Designing a nanobody against a Bosea excisionase family protein

The target is an excisionase family DNA binding protein from Bosea, or possibly one domain of it. The binding calls that follow, like the structures behind them, come from prediction rather than measurement.

Target sequence: MSVKPKTSSANDGRLAYSPEEAARITGVSRAFLYLEMQRGKLTSIKIGRRRLIRRSDLLAWVGEADHAA

Starting nanobody: QVQLQESGGGLVQAGGSLTLSCAVSGLTFGTATAGWFRQAPGKEREFVAAIGPNPRYTYYTDSVKGRFTISRDNAKNTVFLQMNSLKPEDTAVYYCAAVRGLLVSEWPRAERYRYWGQGTQVTVSS

The predicted pose of the binder on its target:
């Protein structure tokens, strides 16, 4: 279910996350996320100066990390 | 091969404290989410607490908030559960569980954890 902020940000159904936001919802460090992006394991995009992670890419990354083999 | 081994269970009086440990081998522990679940006789297994690969991210079931603290030592591949102000209703077999990746919203869901320990008994006498 949603991990949205508790306030009036109901329209924050996010399609993309900053690295800080992605770290928070996955419980990993920012350093680890950047390493995974460097390694090509976690897809990210740049929009202007900002690096963002699309929600679909984040979910795929989490699923690949621990699928039942 | 991934193995989880709990220790630190035992008999303790109500109001007392106990620390559980879970040693994790065969897994890159610094990237894993770890959690504690418990099962009392005649009840379903229930979520207690979880901790992310970044140990500042923790989550607790309501009945243990303020009494239990989950922590981890990545150098020792160990997760801990400090249990204070214990009550008879905390009596259960406590299980350590781990998984390589899991959204925080899913941490309470036991079926999402791939690796499990054998459990350690905690008994709180009145």
């Amino acid at each position: 279910m949603s991990v949205k902020p508790k306030t009036s940000s109901a329209n924050d159904g996010r399609l993309a996350y900053s690295p800080e936001e992605a770290a928070r919802i996955t419980g990993v460090s920012r350093a680890f996320l950047y390493l995974e992006m460097q390694r090509g394991k976690l897809t990210s995009i740049k929009i202007g100066r900002r690096r963002l992670i699309r929600r679909s890419d984040l979910l795929a990354w989490v699923g690949e990390a621990d699928h039942a083999a | 091969q991934v193995q989880l081994q709990e220790s630190g269970g035992g008999l303790v009086q109500a109001g007392g404290s106990l620390t559980l440990s879970c040693a994790v081998s065969g897994l890159t522990f610094g990237t894993a989410t770890a959690g504690w679940f418990r099962q009392a006789p005649g009840k379903e297994r229930e979520f207690v607490a979880a901790i992310g690969p970044n140990p500042r991210y923790t989550y607790y079931t309501d009945s243990v908030k303020g009494r239990f603290t989950i922590s981890r030592d990545n150098a020792k591949n160990t997760v801990f559960l400090q249990m204070n102000s214990l009550k008879p209703e905390d009596t259960a077999v406590y299980y350590c569980a781990a998984v390589r990746g899991l959204l925080v919203s899913e941490w309470p869901r036991a079926e999402r954890y791939r690796y499990w320990g054998q459990g350690t008994q905690v008994t709180v006498s009145s």

Numbering runs sequentially along each chain, without an antibody scheme. The site on the target includes a helix ending at Ile25 and Thr26, the loop from Gly27 to Ser29, helical surfaces around Phe32 and from Leu58 to Val62, and loops near both termini. The starting nanobody meets it mainly through CDR2 and CDR3. Changes are always in the nanobody, and each candidate is made from the best design so far and compared with it.

The first candidate, Asn54→Asp in CDR2, is predicted to boost binding greatly. Both residues make a backbone-to-backbone hydrogen bond with target Gly27 and rest against Val28 and Ser29, so the local contacts do not explain the gain. Farther off, the nanobody's Arg100 picks up target Ala68, including a hydrogen bond to its backbone. Asp54 is carried forward.

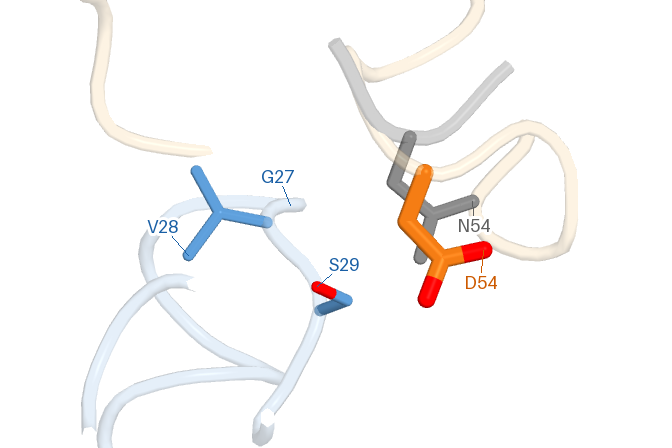
Asn54→Asp beside target Gly27, Val28 and Ser29, with the old side chain gray, the new one orange and the target's residues blue. In every panel, a dashed line is a polar contact in that particular model; the discussion ignores those that don't recur across predictions.

Pairing Asp54→Ala with Leu103→Ile in CDR3 diminishes predicted binding. Ala54 keeps the same contacts, and Ile103 adds target Val62 to Leu59. However, neighboring Val104 loses target Thr26, and Arg100 trades target Ala69 for Asp66. Either change could be responsible, and neither is kept.

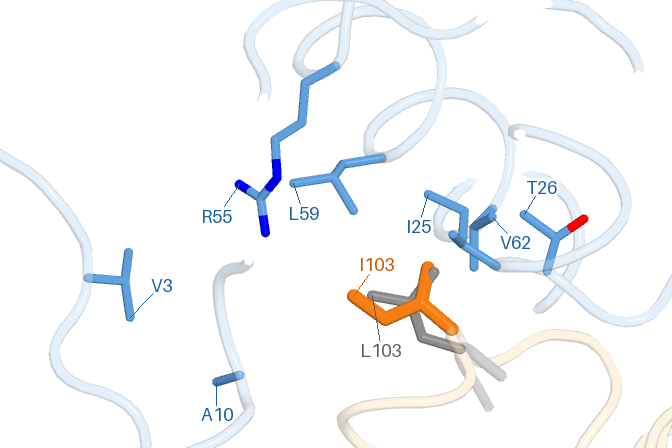
Leu103→Ile with target Ile25, Thr26, Leu59 and Val62.

Glu106→Tyr, in CDR3, is also predicted to diminish binding. Neither side chain holds a steady contact with the target, so the interface offers no explanation, and the glutamate stays.

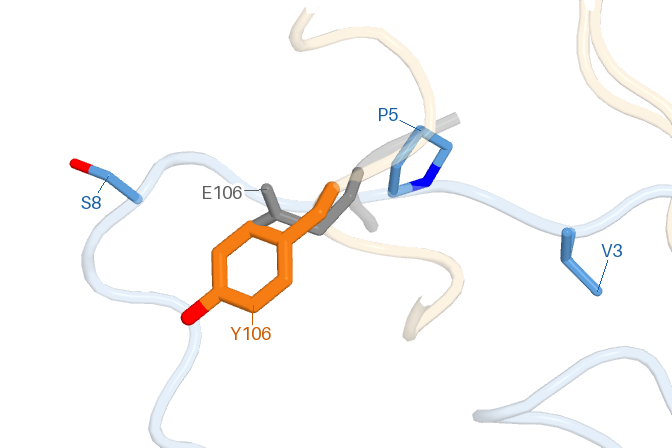
Glu106→Tyr with target Val3, Pro5 and Ser8.

Two CDR3 changes together, Gly101→Leu and Ser105→Gln, are predicted to boost binding. The glycine only grazed target Val62 and Asp66, whereas leucine lies against Trp61, Val62 and Ala65, a nonpolar patch well suited to it. Gln105 gives up the serine's contact with target Ala10 and just brushes Pro5, while Tyr57 loses target Ala23. The leucine looks the likelier contributor, though this pair cannot establish that. Both changes enter the best design so far.

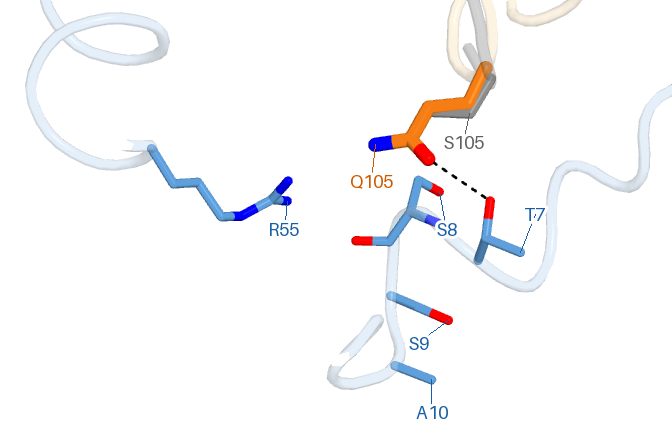
Ser105→Gln with target Thr7, Ser8, Ser9, Ala10 and Arg55.

With Tyr57→Gln in CDR2 and Arg109→Ser in CDR3, predicted binding diminishes. The tyrosine spans target Arg24 and Gly27, but glutamine retains only Gly27. Position 109 has no stable contact either way. An aromatic ring can lie well along an arginine side chain, so losing it is a plausible cost. The pair is dropped.

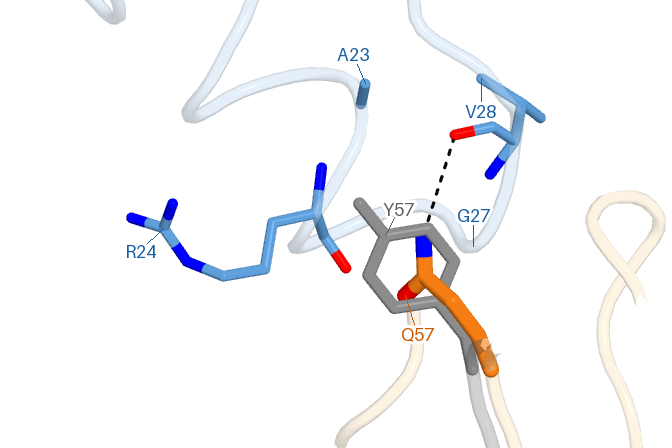
Tyr57→Gln with target Ala23, Arg24, Gly27 and Val28.

The conservative change Val104→Leu in CDR3 is predicted to diminish binding. The backbone hydrogen bond to target Ile25 survives, as does packing against that residue, but the contact with Thr26 goes. Valine branches close to the backbone, which probably fits this helix end better than the longer leucine does. Val104 remains.

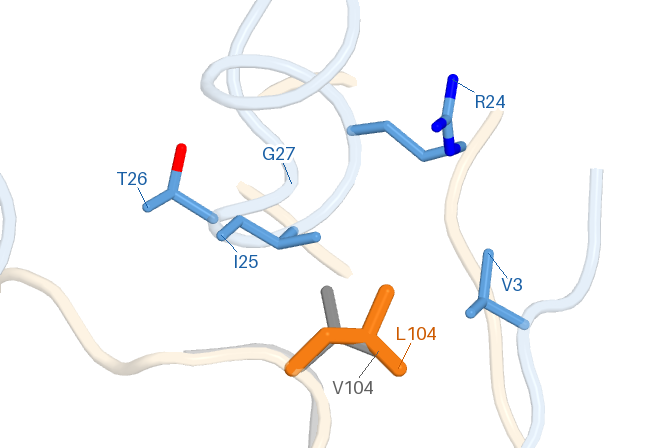
Val104→Leu with target Arg24, Ile25, Thr26 and Gly27.

Combining Asp54→Phe with Pro108→Lys in CDR3 sharply diminishes predicted binding. The complex can no longer be modelled with confidence, so there are no new contacts to read. A ring may be too bulky against the target's Gly27 to Ser29 loop, or the proline, which hardly reaches target Pro5, may help shape CDR3. Both changes are discarded.

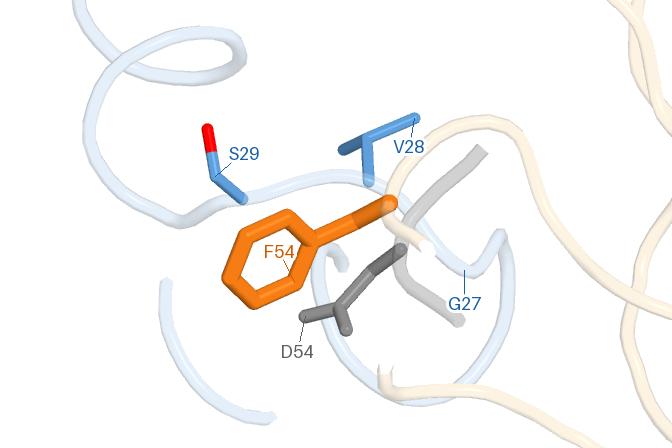
Asp54→Phe with target Gly27, Val28 and Ser29.

For Tyr57→Leu with Arg109→Ile, the prediction is greatly diminished binding. Like glutamine, Leu57 holds target Gly27 but loses Arg24, and position 109 again stays clear of the target. Nonpolar character alone seems not to replace the tyrosine, although an effect of losing Arg109 cannot be excluded. Neither change is retained.

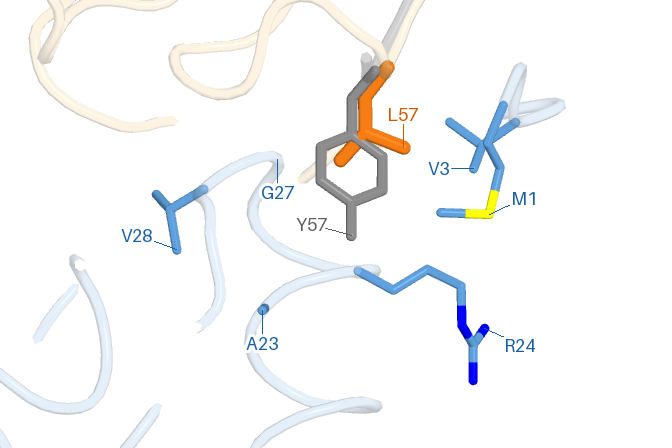
Tyr57→Leu with target Ala23, Arg24, Gly27 and Val28.

Leu103→Ile returns alongside Trp107→Arg in CDR3, and the pair is predicted to diminish binding severely. No reliable binding arrangement emerges. Beforehand, Leu103 met target Leu59 and Trp107 covered Gly27, where the absence of a side chain lets a flat ring approach the backbone. Since Ile103 appeared earlier in an intact complex, suspicion falls more on the arginine. The best design so far stands.

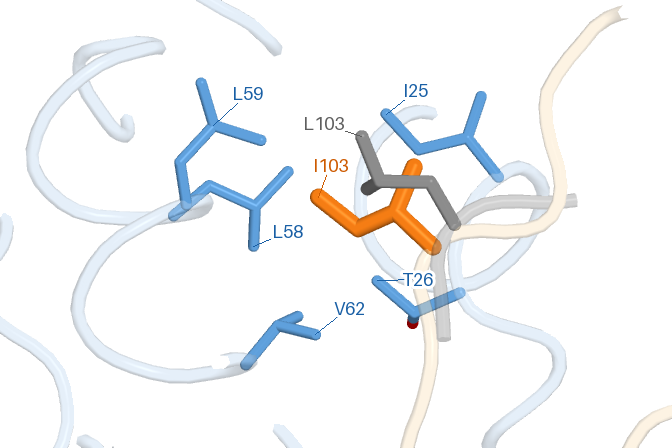
Leu103→Ile with target Ile25, Thr26, Leu58, Leu59 and Val62.

The reversion Asp54→Asn diminishes predicted binding. Contacts with target Gly27, Val28 and Ser29 are unchanged, while Arg100 loses target Ala69. Aspartate has now outperformed asparagine in two backgrounds and is kept, though the local contacts still do not show why.

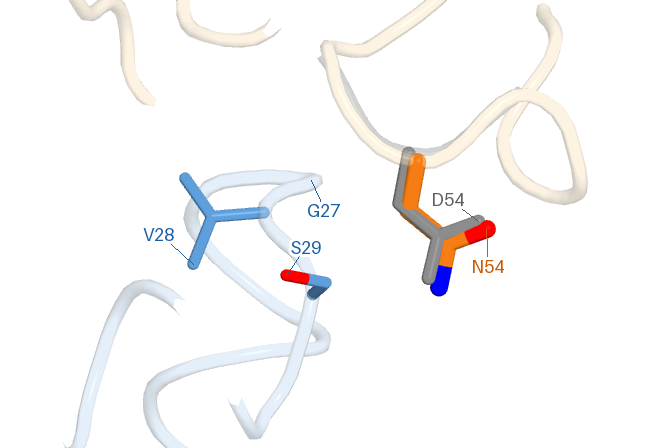
Asp54→Asn with target Gly27, Val28 and Ser29.

Enlarging position 101 with Leu101→Phe is predicted to diminish binding. The ring keeps target Trp61 but reaches toward Val28 and Phe32, leaving Val62 and Ala65, and Arg100 again loses target Ala69. Leucine stays, apparently filling this patch better than either tiny glycine or a rigid ring.

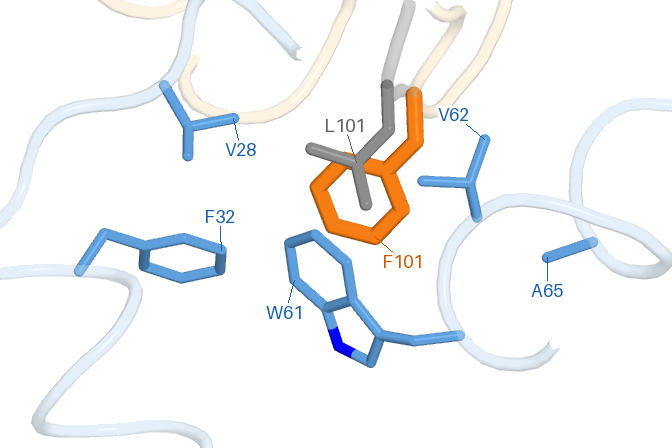
Leu101→Phe with target Val28, Phe32, Trp61, Val62 and Ala65.

When Tyr57→Asn is joined by Leu102→His in CDR3, predicted binding diminishes greatly. The nanobody shifts on the target, and Arg100 loses target Ala65 and Ala69. Asn57 keeps Gly27 but not Arg24. Leu102 lightly touched target Ile25, Thr26 and Val62, and histidine skims only the latter two. Both changes make the surface more polar, and either might unsettle the fit. They are set aside.

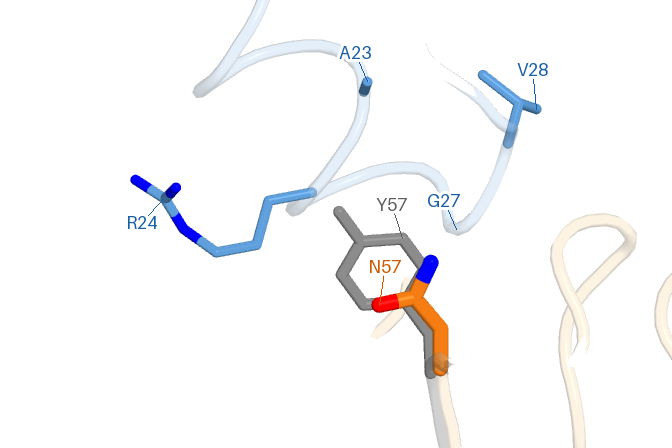
Tyr57→Asn with target Ala23, Arg24, Gly27 and Val28.

On its own, Gly52→Asn in CDR2 is predicted to diminish binding drastically. The glycine makes only glancing contact with target Gly27, yet its replacement leaves no trustworthy model of the complex. There may be little room for a side chain, or CDR2 may need glycine's backbone freedom. Gly52 is retained.

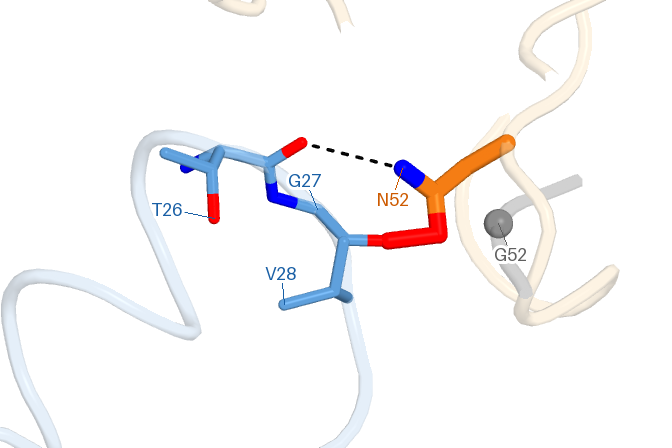
Gly52→Asn with target Thr26, Gly27 and Val28.

The CDR3 pair Leu103→Trp and Arg114→Met diminishes predicted binding. Tryptophan extends well beyond the leucine's contact with target Leu59, reaching Ser9, Ile25, Thr26, Leu58 and Val62. Met114 settles against target His67, where arginine had hovered near Asp66, His67 and Ala69. The wider contact does not pay off, perhaps because tryptophan is too large or because the positive charge near Asp66 is missed. Neither goes forward.

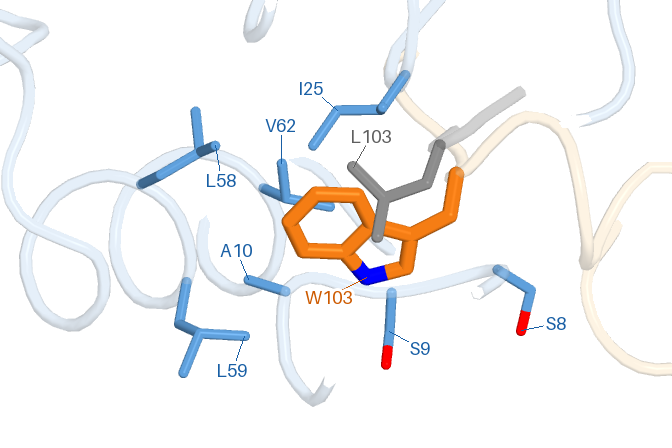
Leu103→Trp with target Ser9, Ile25, Leu58, Leu59 and Val62.

Asp54→Ser with Gln105→Ser leaves predicted binding about the same. Ser54 preserves the contacts with target Gly27, Val28 and Ser29, and Ser105 merely skims Pro5, Lys6 and Ser9. Tyr57 regains target Ala23 while Arg100 loses Ala65. Unless the changes offset each other, position 54 does not strictly need a charge. The best design so far is unchanged.

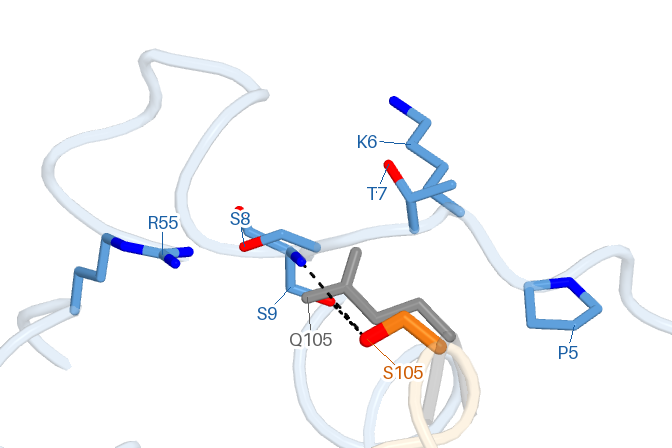
Gln105→Ser with target Pro5, Lys6, Ser8 and Ser9.

Introducing Gly52→Glu and Gln105→Phe together is predicted to diminish binding steeply. The old residues only just reached target Gly27 and Pro5, respectively, and the new complex cannot be placed with any certainty. This echoes the result with Asn52, though the phenylalanine may contribute. Both are left behind.

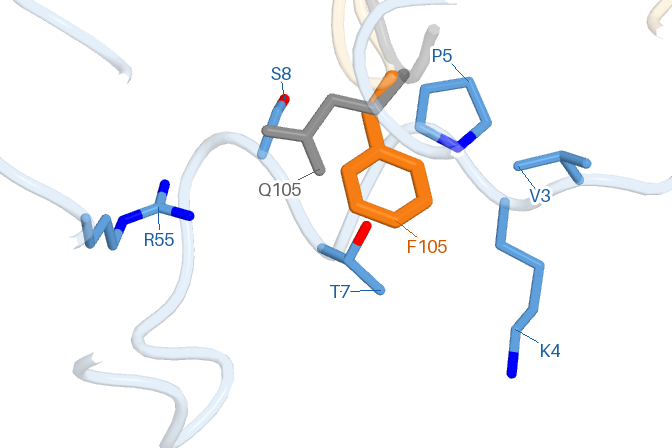
Gln105→Phe, with the variant laid onto the earlier design's pose, beside target Val3, Pro5, Ser8 and Arg55.

With Gln105→Asn alone, predicted binding is essentially unchanged. The shorter amide loses the faint touch on target Pro5 and finds no lasting replacement. That contact seems to matter little, which supports Leu101 as the main source of the earlier paired gain. Gln105 stays.

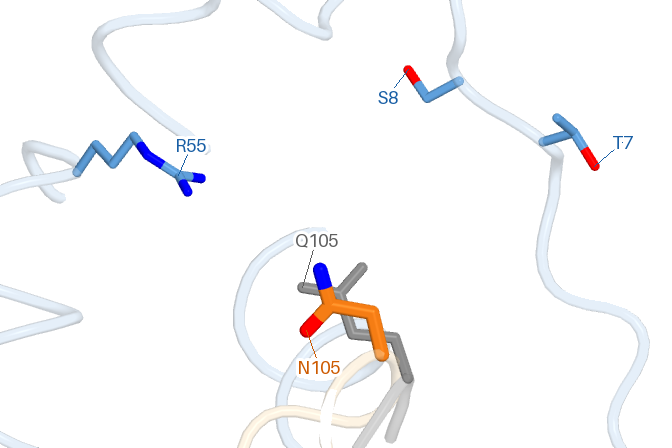
Gln105→Asn with target Thr7, Ser8 and Arg55.

Pro53→Asn in CDR2, together with Leu103→Phe, is predicted to boost binding. The proline rested on target Val28. Asparagine keeps that contact, adds Phe32, and forms hydrogen bonds with the backbone of Ser29 and, through its own backbone, with Gly27. Unlike proline, it has a backbone NH to offer. Phe103 spreads from target Leu59 across Ala10, Ile25, Thr26, Leu58 and Val62, a mostly hydrophobic surface suited to a ring. Arg100 loses target Ala69. The credit cannot be divided, and both changes are carried forward.

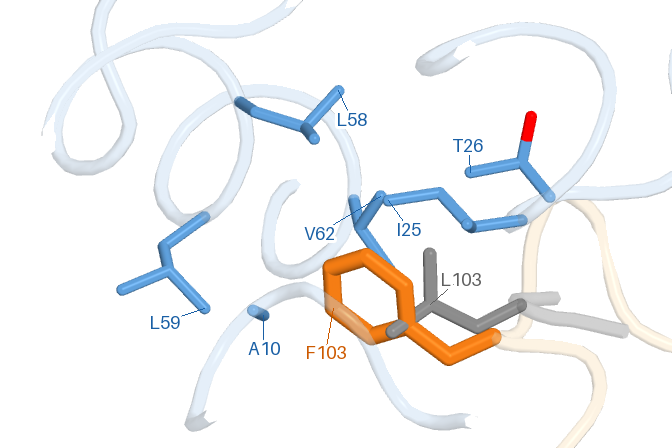
Leu103→Phe with target Ala10, Ile25, Thr26, Leu58, Leu59 and Val62.

In this background, Gly52→Asn with Pro108→Arg greatly diminishes predicted binding. Asn52 presses on target Gly27 and hydrogen bonds to the backbone of Thr26, but its neighbor Asn53 loses both the Gly27 hydrogen bond and the Phe32 contact. Arg108 gives up the proline's slight touch on target Pro5. A side chain at 52 seems to disturb the adjoining contacts, consistent with the earlier variants there. Neither change is adopted.

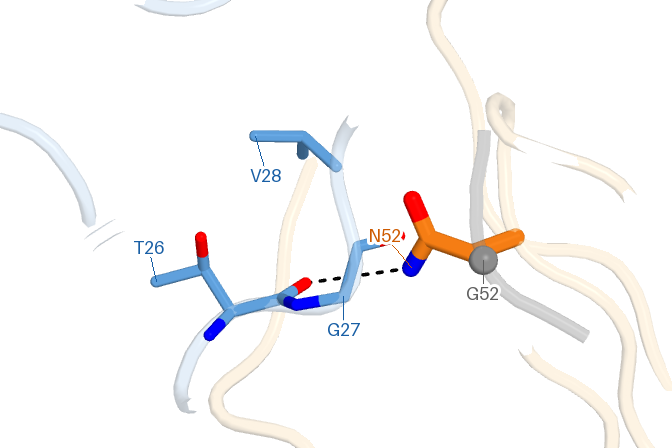
Gly52→Asn with target Thr26, Gly27 and Val28.

The best design overall carries Pro53→Asn, Asn54→Asp, Gly101→Leu, Leu103→Phe and Ser105→Gln. It is predicted to bind far better than the starting nanobody, and its interface is modelled with confidence.

Final nanobody: QVQLQESGGGLVQAGGSLTLSCAVSGLTFGTATAGWFRQAPGKEREFVAAIGNDPRYTYYTDSVKGRFTISRDNAKNTVFLQMNSLKPEDTAVYYCAAVRLLFVQEWPRAERYRYWGQGTQVTVSS

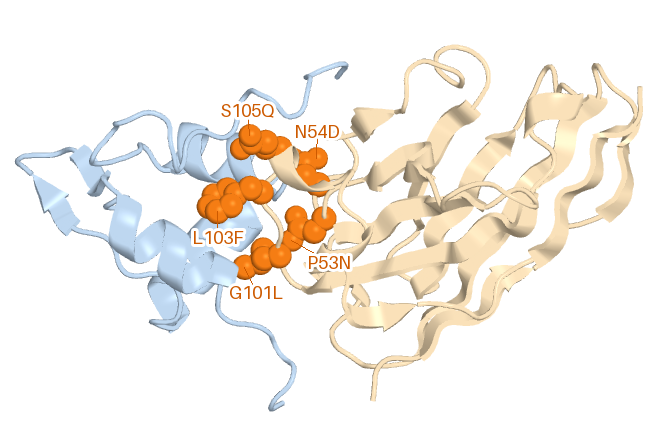
The whole final complex, with the target pale blue, the nanobody pale orange and the side chains that differ from the start as orange spheres.

The predictions favor a binder that follows the target's backbone from Ile25 to Ser29 and covers the hydrophobic surface beside it. Asn53, Asp54 and Val104 supply the backbone hydrogen bonds. Position 54 does best with a small polar residue, aspartate or perhaps serine, and position 104 prefers valine to leucine. Leucine at 101 suits target Trp61 and Val62, while phenylalanine at 103, favored together with Asn53, covers Ile25, Leu58, Leu59 and Val62. The aromatic Tyr57, over target Arg24 and Gly27, and Trp107, over Gly27, appear worth keeping, although they were only replaced in pairs.

Around this core, the nanobody's Thr31 meets target Phe32, Arg114 hydrogen bonds to the backbone of His67, and Arg100 forms a salt bridge with Glu36, despite lying near the like-charged Lys41. Position 105 accepts serine, asparagine or glutamine. The predictions argue most strongly against adding a side chain at 52, and also against phenylalanine at 101 and tyrosine at 106. With less certainty, they discourage a bulky residue at 54, isoleucine or tryptophan at 103, and replacing Pro108.